A minibinder series against an HTH arsR-type domain

We start with a helical minibinder of 92 residues, which rests its first two helices and the loop between them on an HTH arsR-type domain-containing protein.

The starting binder is: SAYAALVKEFRDTIKYYFDNMNKAVRNGKGMPLEVYAYVFEQFFRLVGNHKKGLKIFISHLEDFIKEVAGDPKLVKLVKKWKKKAEKALAAN

The target is: MSTATVTHTSALSRVGNALSDDTRTGILLALRNGPARPSELARQLDVSKQVMSNQLACLRGCGLVTSIPEGRNVWYSLADPRLGHVLGELLELVVTIDPTCCSPDGCTCS

Here is the predicted structure of the unmutated complex.
């Protein structure tokens, strides 16, 4: 196992870190349905416009979402359409995971 | 094989997005033309010159034309991308 393996680990860990926040995860899951406007996402996730703006900027900076200009409006999309499929597959795998394990408060897997 | 895994990836990814777009159109939640254009460009780049990927993309565009038949501007856009994908397929 080489430098490539370490690189893949760090890349995957960054995605994991992005997914460790409920709002960021909710944004990514909502964008599986296609591009959406920040106002729609904020309403869906019941968060302020400012929180949504900050989280979208974070996800864009991480390379997980991209912006699509449309006149004076902006839409956001998953940066790669394959991410939506991958997230769906991941959800199928984790649906049976004990909800008390690996919560936002930490991992207590026992 | 690596080839079969790549084809499955195209099929699953493209199918998922088109299923959601079809559902959105049926529910009156279609997107502006500029946003559809971005999505179609993303898929065109995803499949590149891969013959099977292009065929999958074209097949979904054909089905989407039927779904959006009541929107002439969107039909025109979808036909534009279908023609572009067909040209790329023929150039292989």
């Amino acid at each position: 196992m080489s430098t490539a393996t370490v690189t893949h680990t760090s890349a995957l860990s960054r995605v994991g870190n992005a997914l460790s926040d409920d709002t960021r995860t909710g944004i990514l899951l909502a964008l599986r349905n296609g591009p959406a406007r920040p106002s729609e996402l904020a309403r869906q996730l019941d968060v302020s416009k400012q929180v949504m703006s900050n989280q979208l900027a974070c996800l864009r900076g991480c390379g997980l979402v991209t912006s699509i200009p449309e006149g004076r409006n902006v839409w956001y999309s998953l940066a790669d359409p394959r991410l939506g499929h991958v997230l769906g597959e991941l959800l199928e795998l984790v649906v049976t995971i004990d909800p008390t394990c690996c919560s936002p408060d930490g991992c207590t897997c026992s | 094989s690596a080839y079969a895994a790549l084809v499955k990836e195209f099929r699953d990814t493209i199918k998922y997005y088109f299923d959601n777009m079809n559902k959105a159109v049926r529910n009156g939640k279609g997107m502006p033309l500029e946003v559809y254009a971005y999505v179609f460009e993303q898929f065109f780049r995803l499949v590149g010159n891969h013959k099977k990927g292009l065929k999958i993309f074209i097949s979904h565009l054909e089905d989407f034309i039927k779904e959006v038949a009541g929107d002439p501007k969107l039909v025109k856009l979808v036909k534009k991308w279908k023609k572009k994908a067909e040209k790329a397929l023929a150039a292989n």

All the structures and binding effects here come from computation, and none from experiment.

The binder's first helix runs past the target's R32, N33, P81, R82 and H85. The loop lays M31 and P32 against target W75. The second helix sets V35 and V39 on target P35, Y38 on a target strand, and F43 and L46 on target P81 and R82. Each round mutates the best design so far, which we call the incumbent.

Round 1 makes A24->R, and predicted affinity rises sharply. The alanine, on the first helix, has no lasting contact with the target. Arginine is long enough to form a salt bridge with target E40, hydrogen-bond to the backbone of target P35 and lie against target W75. Both its charged tip and its long stem appear useful. This variant becomes the incumbent.

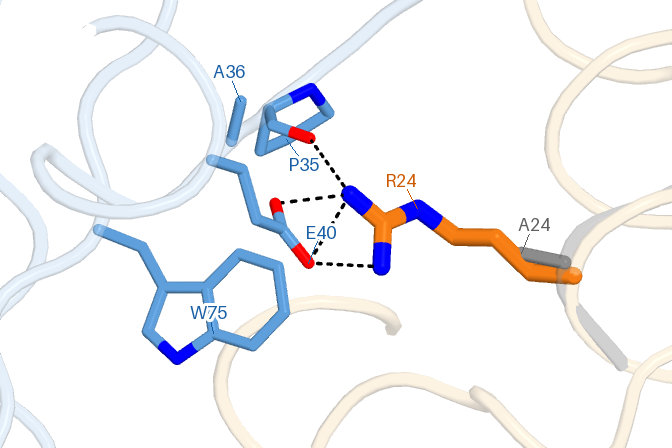
A24->R near target P35, E40 and W75, with the old side chain gray, the new one orange and target residues blue. Each close-up shows one of several predicted models, with close polar atoms joined by dashes; the text goes by what most predictions agree on, which may be fewer bonds.

Round 2 tries V39->D, which is predicted to be severely damaging. The valine, on the second helix, rests on target P35, whereas the aspartate variant cannot be placed reliably on the target. Burying a charge against a nonpolar proline ring is the likely cost. Valine stays.

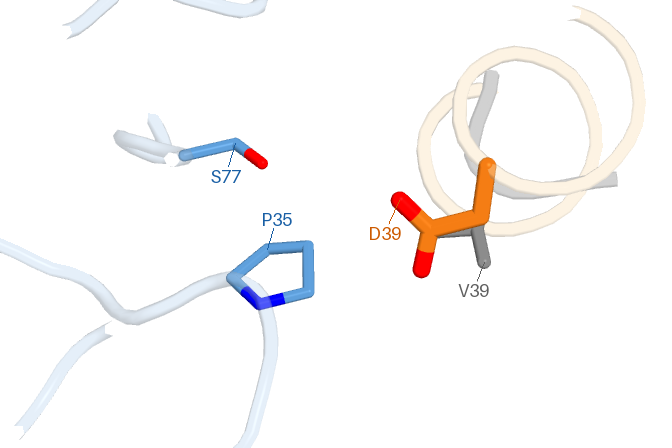
V39->D, with target P35 and S77.

In round 3, F43->L is predicted to be tolerated, with no real change. Phenylalanine touches target P81; leucine makes no consistent contact, and binder Y17 also leaves target P35. These contacts seem to contribute little, and the incumbent stands.

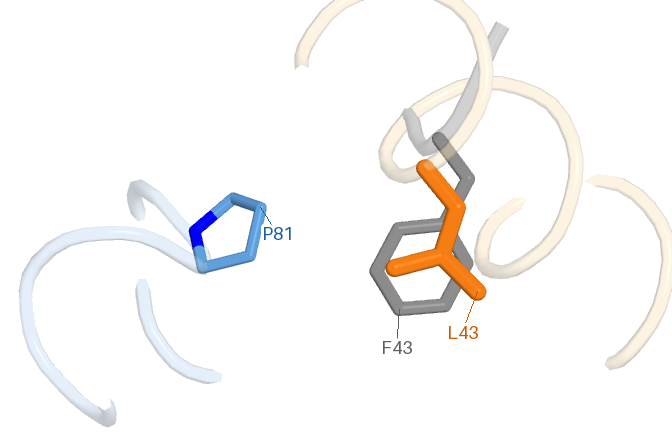
F43->L beside target P81.

Round 4 puts P32->S in the loop and comes out behind in the prediction. Proline lies against target E70 and W75. Serine hydrogen-bonds to that glutamate but loses the tryptophan. The new bond apparently cannot replace ring-on-ring packing, or perhaps the stiffness proline gives a loop, so we keep proline.

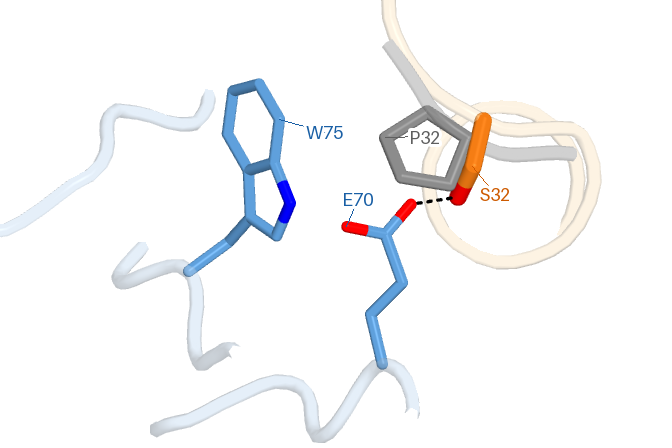
P32->S, with target E70 and W75.

Round 5 tests R24->I, and predicted affinity falls steeply. Arginine engages target P35, E40 and W75, but with isoleucine no trustworthy bound arrangement emerges. A short, branched hydrocarbon can supply neither the salt bridge nor the hydrogen bond, which plausibly explains the drop. Arginine remains.

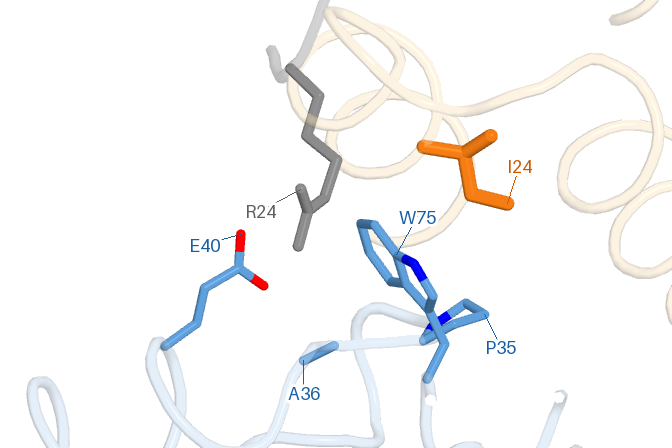
R24->I overlaid on the earlier pose, near target P35, E40 and W75.

Round 6 reverses a charge with E34->K, which is predicted to boost binding. The glutamate, early in the second helix, sits close to the target's equally negative E70. Lysine lies along target I68 and E70 and hydrogen-bonds to the backbone of target P69. Relief of repulsion and the new contacts probably both help, and K34 is carried forward.

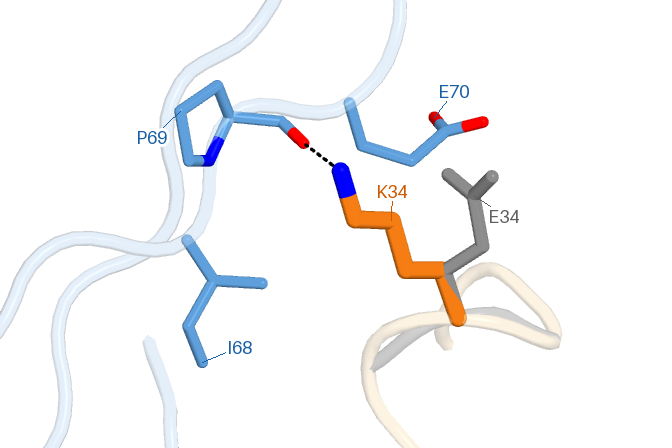
E34->K alongside target I68, P69 and E70.

In round 7, V35->T is computed to be unfavorable. Valine nestles among target P35, I68 and W75; threonine keeps the proline and tryptophan but loses the isoleucine. The two side chains are nearly the same shape, which suggests that a hydroxyl is poorly suited to this nonpolar patch. Valine is retained.

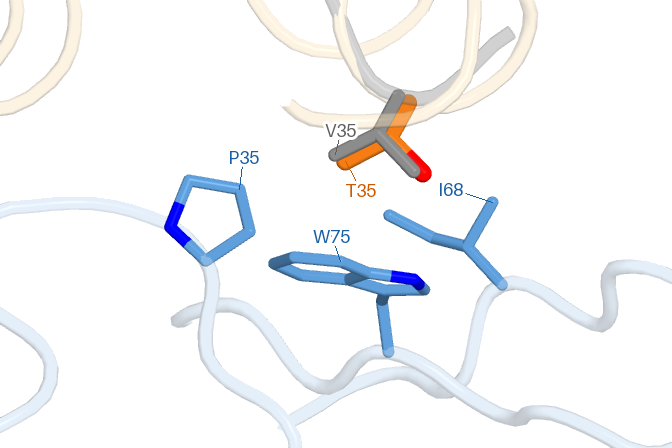
V35->T among target P35, I68 and W75.

Round 8 combines P32->A/Q42->S, and the pair is predicted to diminish binding. Alanine loses target W75, as serine did. On the second helix, glutamine hydrogen-bonds to the backbone of target A79 and leans on target P81, while the shorter S42 only grazes that proline. Binder K34 also slips off target E70. Either mutation could be responsible, and neither is kept.

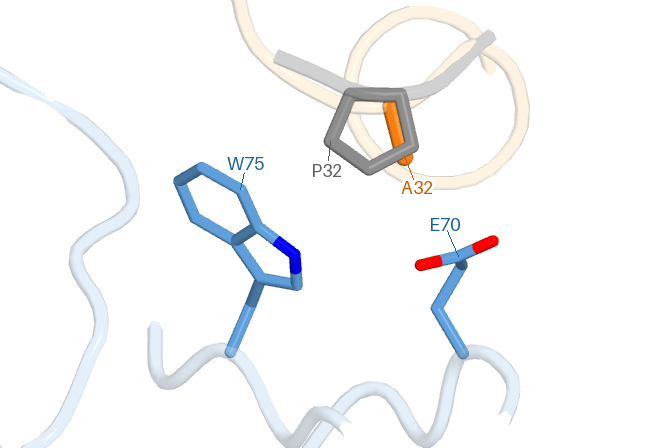
P32->A, with target E70 and W75.

Round 9, Y16->R/Y38->H, comes out ahead in the prediction. On the first helix, Y16 only brushes target R32 and N33, whereas arginine hydrogen-bonds to the backbone of target R32, despite their like charges. H38 keeps the tyrosine's contact with target I68 but gives up target T66. Elsewhere, binder Y17 gains target N33, and binder Q42 bonds to the backbone of target L78. This round alone cannot divide the credit, and both mutations enter the incumbent.

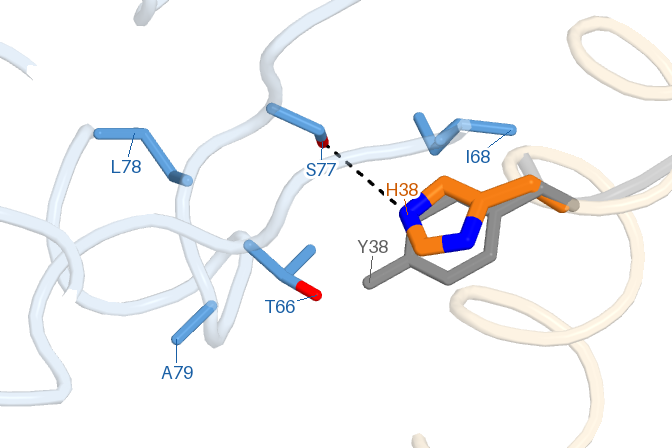
Y38->H near target T66, I68 and S77.

Round 10 restores the tyrosine with H38->Y, and predicted affinity holds level. The larger ring touches target T66 and S77 as well as I68, to no evident benefit. Since either ring serves, R16 is the likelier source of the previous gain. The incumbent keeps histidine.

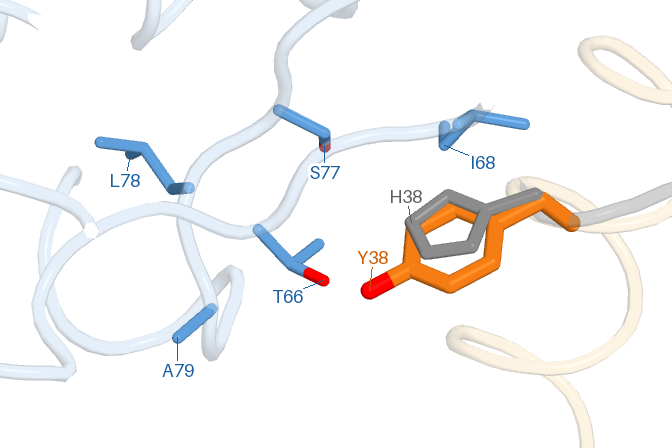
H38->Y near target T66, I68 and S77.

Round 11 brings E9->M/K29->N, which is computed to be favorable. On the first helix, glutamate touches only target H85 at this stage, while the flexible, nonpolar methionine lies against target R82 too. In the loop, lysine has no stable partner, but asparagine hydrogen-bonds to target R37 and E40, as suits an amide that can both accept and donate. Binder V35 loses target I68. Both mutations go forward, their shares unresolved.

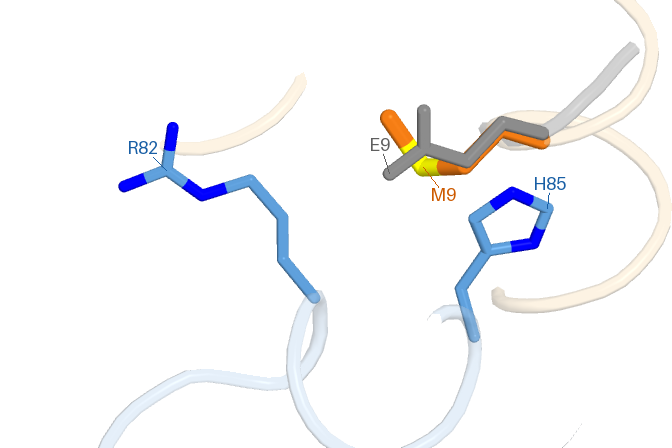
E9->M beside target R82 and H85.

With R16->N/Y17->L in round 12, predicted affinity falls. Asparagine preserves the backbone bond to target R32 and adds a bond to target N33, but lacks arginine's packing. Tyrosine spans target N33, G34 and P81, whereas leucine scarcely reaches the glycine. Binder M9, T13 and N20 lose contacts as well, so the first helix may sit less snugly. The pair is set aside.

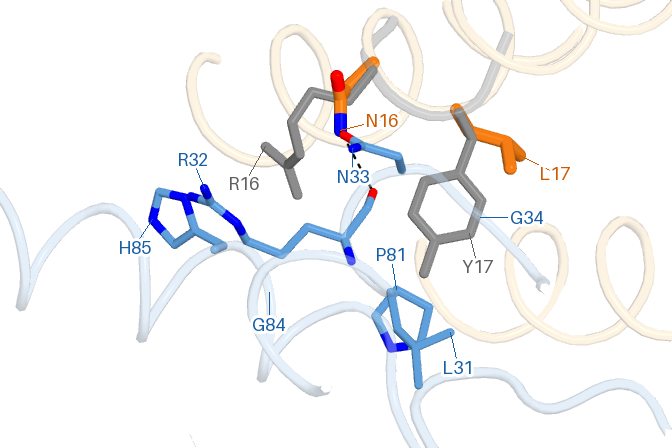
R16->N/Y17->L near target R32, N33, G34 and P81.

Round 13 makes G30->Q/A85->V, and the prediction is essentially unchanged. Loop position 30 merely skims target W75 with either residue, and position 85, on the binder's fourth helix, has no regular target contact. Binder T13 loses target P81 without apparent cost. We stay with the incumbent.

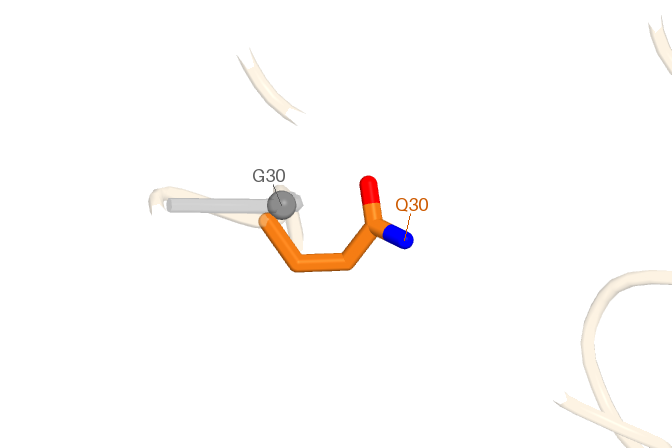
G30->Q, with no target residue near enough to be drawn.

In round 14, N29->Q is predicted to be tolerated, without gain. The longer amide loses the hydrogen bonds to target R37 and E40, while binder V35 regains target I68. Those bonds may be worth little, which would point to M9 in round 11, though the recovered packing could mask a loss. Asparagine stays.

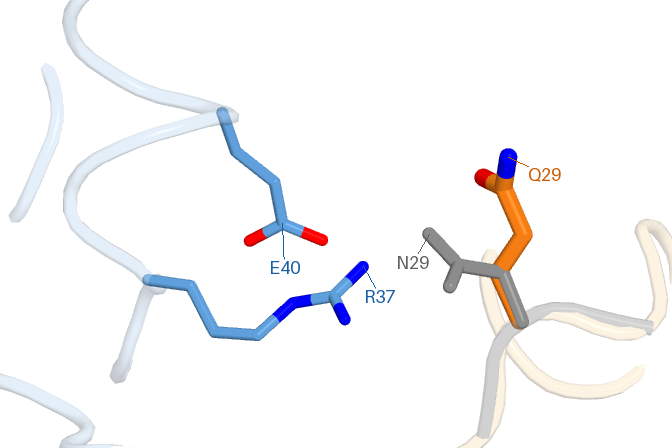
N29->Q, with target R37 and E40.

Round 15 pairs P32->H/H38->M and is computed to be unfavorable. H32 keeps the proline's partners, adds target N73 and hydrogen-bonds to target W75. M38 still touches target I68 but loses the histidine's packing and hydrogen bond with target S77, and binder Q42 loses its bond to that serine too. The cost could lie there or in a loop deprived of proline. Neither mutation is adopted.

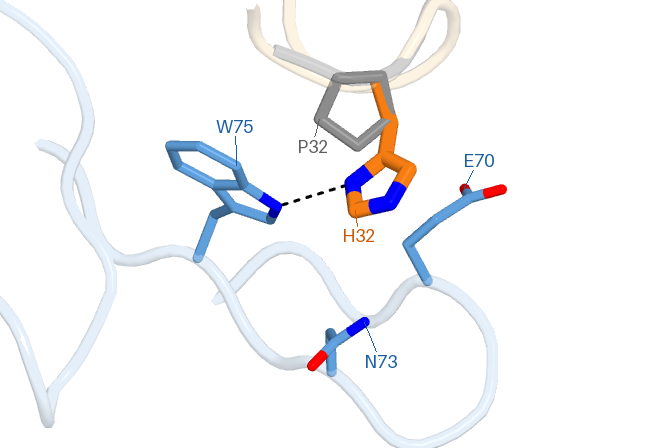
P32->H near target E70, N73 and W75.

Round 16, R16->G/Y17->A, is predicted to be damaging. Both small residues make only glancing contact with target N33, giving up the hold on target R32, G34 and P81. Lost packing is a reasonable explanation, and glycine may also loosen the helix. The incumbent is unchanged.

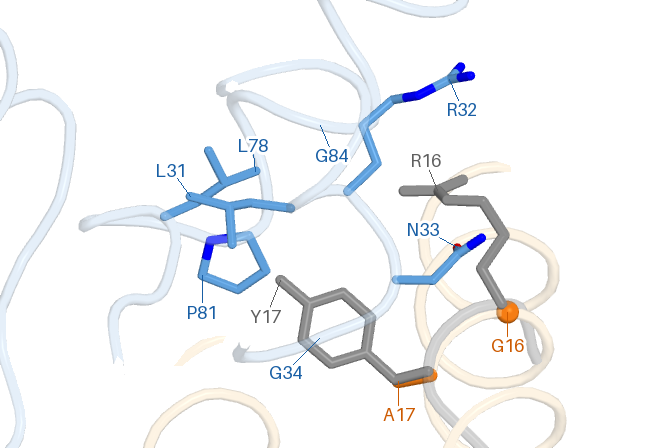
R16->G/Y17->A near target R32, N33, G34 and P81.

Round 17 tries Y17->T alone, and it draws level in the prediction. Threonine keeps target N33, loses target G34 and P81, and hydrogen-bonds to the backbone of target R32 as binder R16 lets that bond go. An aromatic ring therefore seems dispensable here, although tyrosine remains in the incumbent.

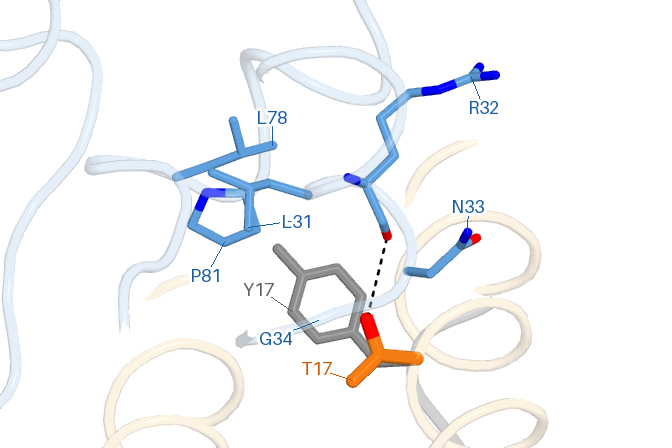
Y17->T near target R32, N33, G34 and P81.

In round 18, Y17->D is predicted to diminish binding. Aspartate trades the tyrosine's packing for a hydrogen bond to the backbone of target G34. Binder R16 again loses its bond to target R32, but unlike threonine, aspartate does not take it over. Shielding a charge from water may add to the penalty. We keep tyrosine.

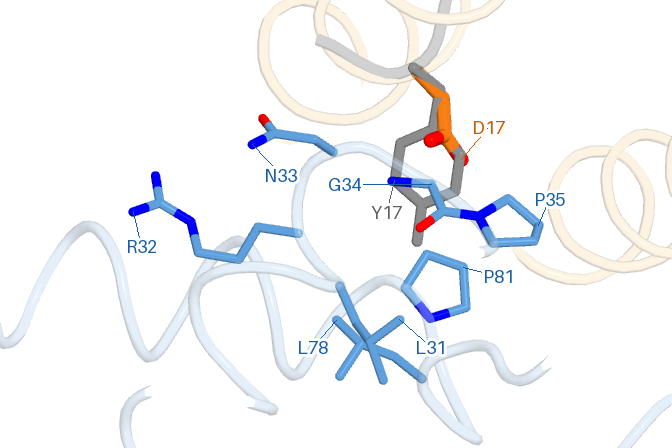
Y17->D near target R32, N33, G34 and P81.

Round 19 applies F43->L to the present incumbent, and predicted affinity is again about the same. Leucine loses target P81, and binder M9, T13 and Y17 also shed some packing. The contacts do not explain why this costs so little. Phenylalanine stays.

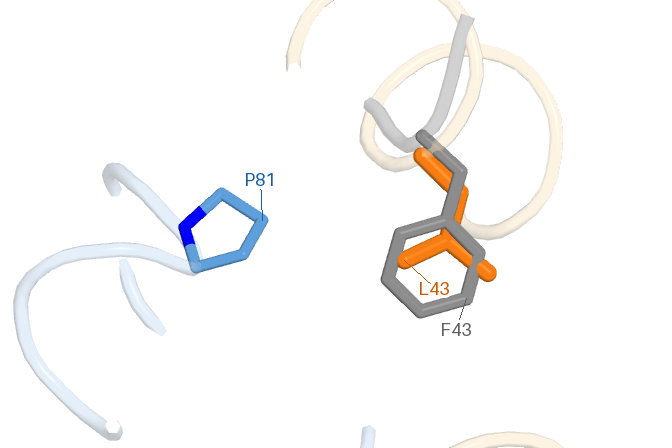
F43->L, with target P81.

The best design overall is thus the one from round 11, carrying E9->M/Y16->R/A24->R/K29->N/E34->K/Y38->H. It comes out far ahead of the start in the prediction, and its interface is modelled with confidence.

Its sequence is: SAYAALVKMFRDTIKRYFDNMNKRVRNGNGMPLKVYAHVFEQFFRLVGNHKKGLKIFISHLEDFIKEVAGDPKLVKLVKKWKKKAEKALAAN

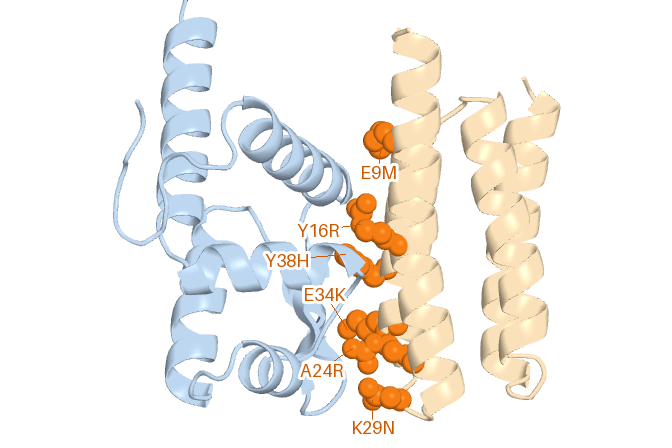
The whole final complex, with the target pale blue, the binder pale orange and side chains that differ from the start as orange spheres.

So what does this target want? The predictions favor a nonpolar center over target P35 and W75, supplied by the binder's M31, P32, V35 and V39, although M31 is never varied. Around that center they favor long, positive side chains facing the target's glutamates: above all arginine at binder position 24 for E40, and then lysine at 34 for E70.

On the binder's first helix, they lean toward arginine at 16, reaching the target backbone, and methionine at 9, though both are inferred from paired mutations. Binder position 17 accepts tyrosine or threonine, 29 either amide, 38 histidine or tyrosine, and 43 phenylalanine or leucine. Glutamine at 42 may be worth keeping for its backbone hydrogen bonds.

In the binder, the predictions argue against acidic residues at 17, 34 and especially 39, a hydroxyl at 35, a short nonpolar residue at 24, and replacing the proline at 32. They give little reason to trade established packing for an extra hydrogen bond.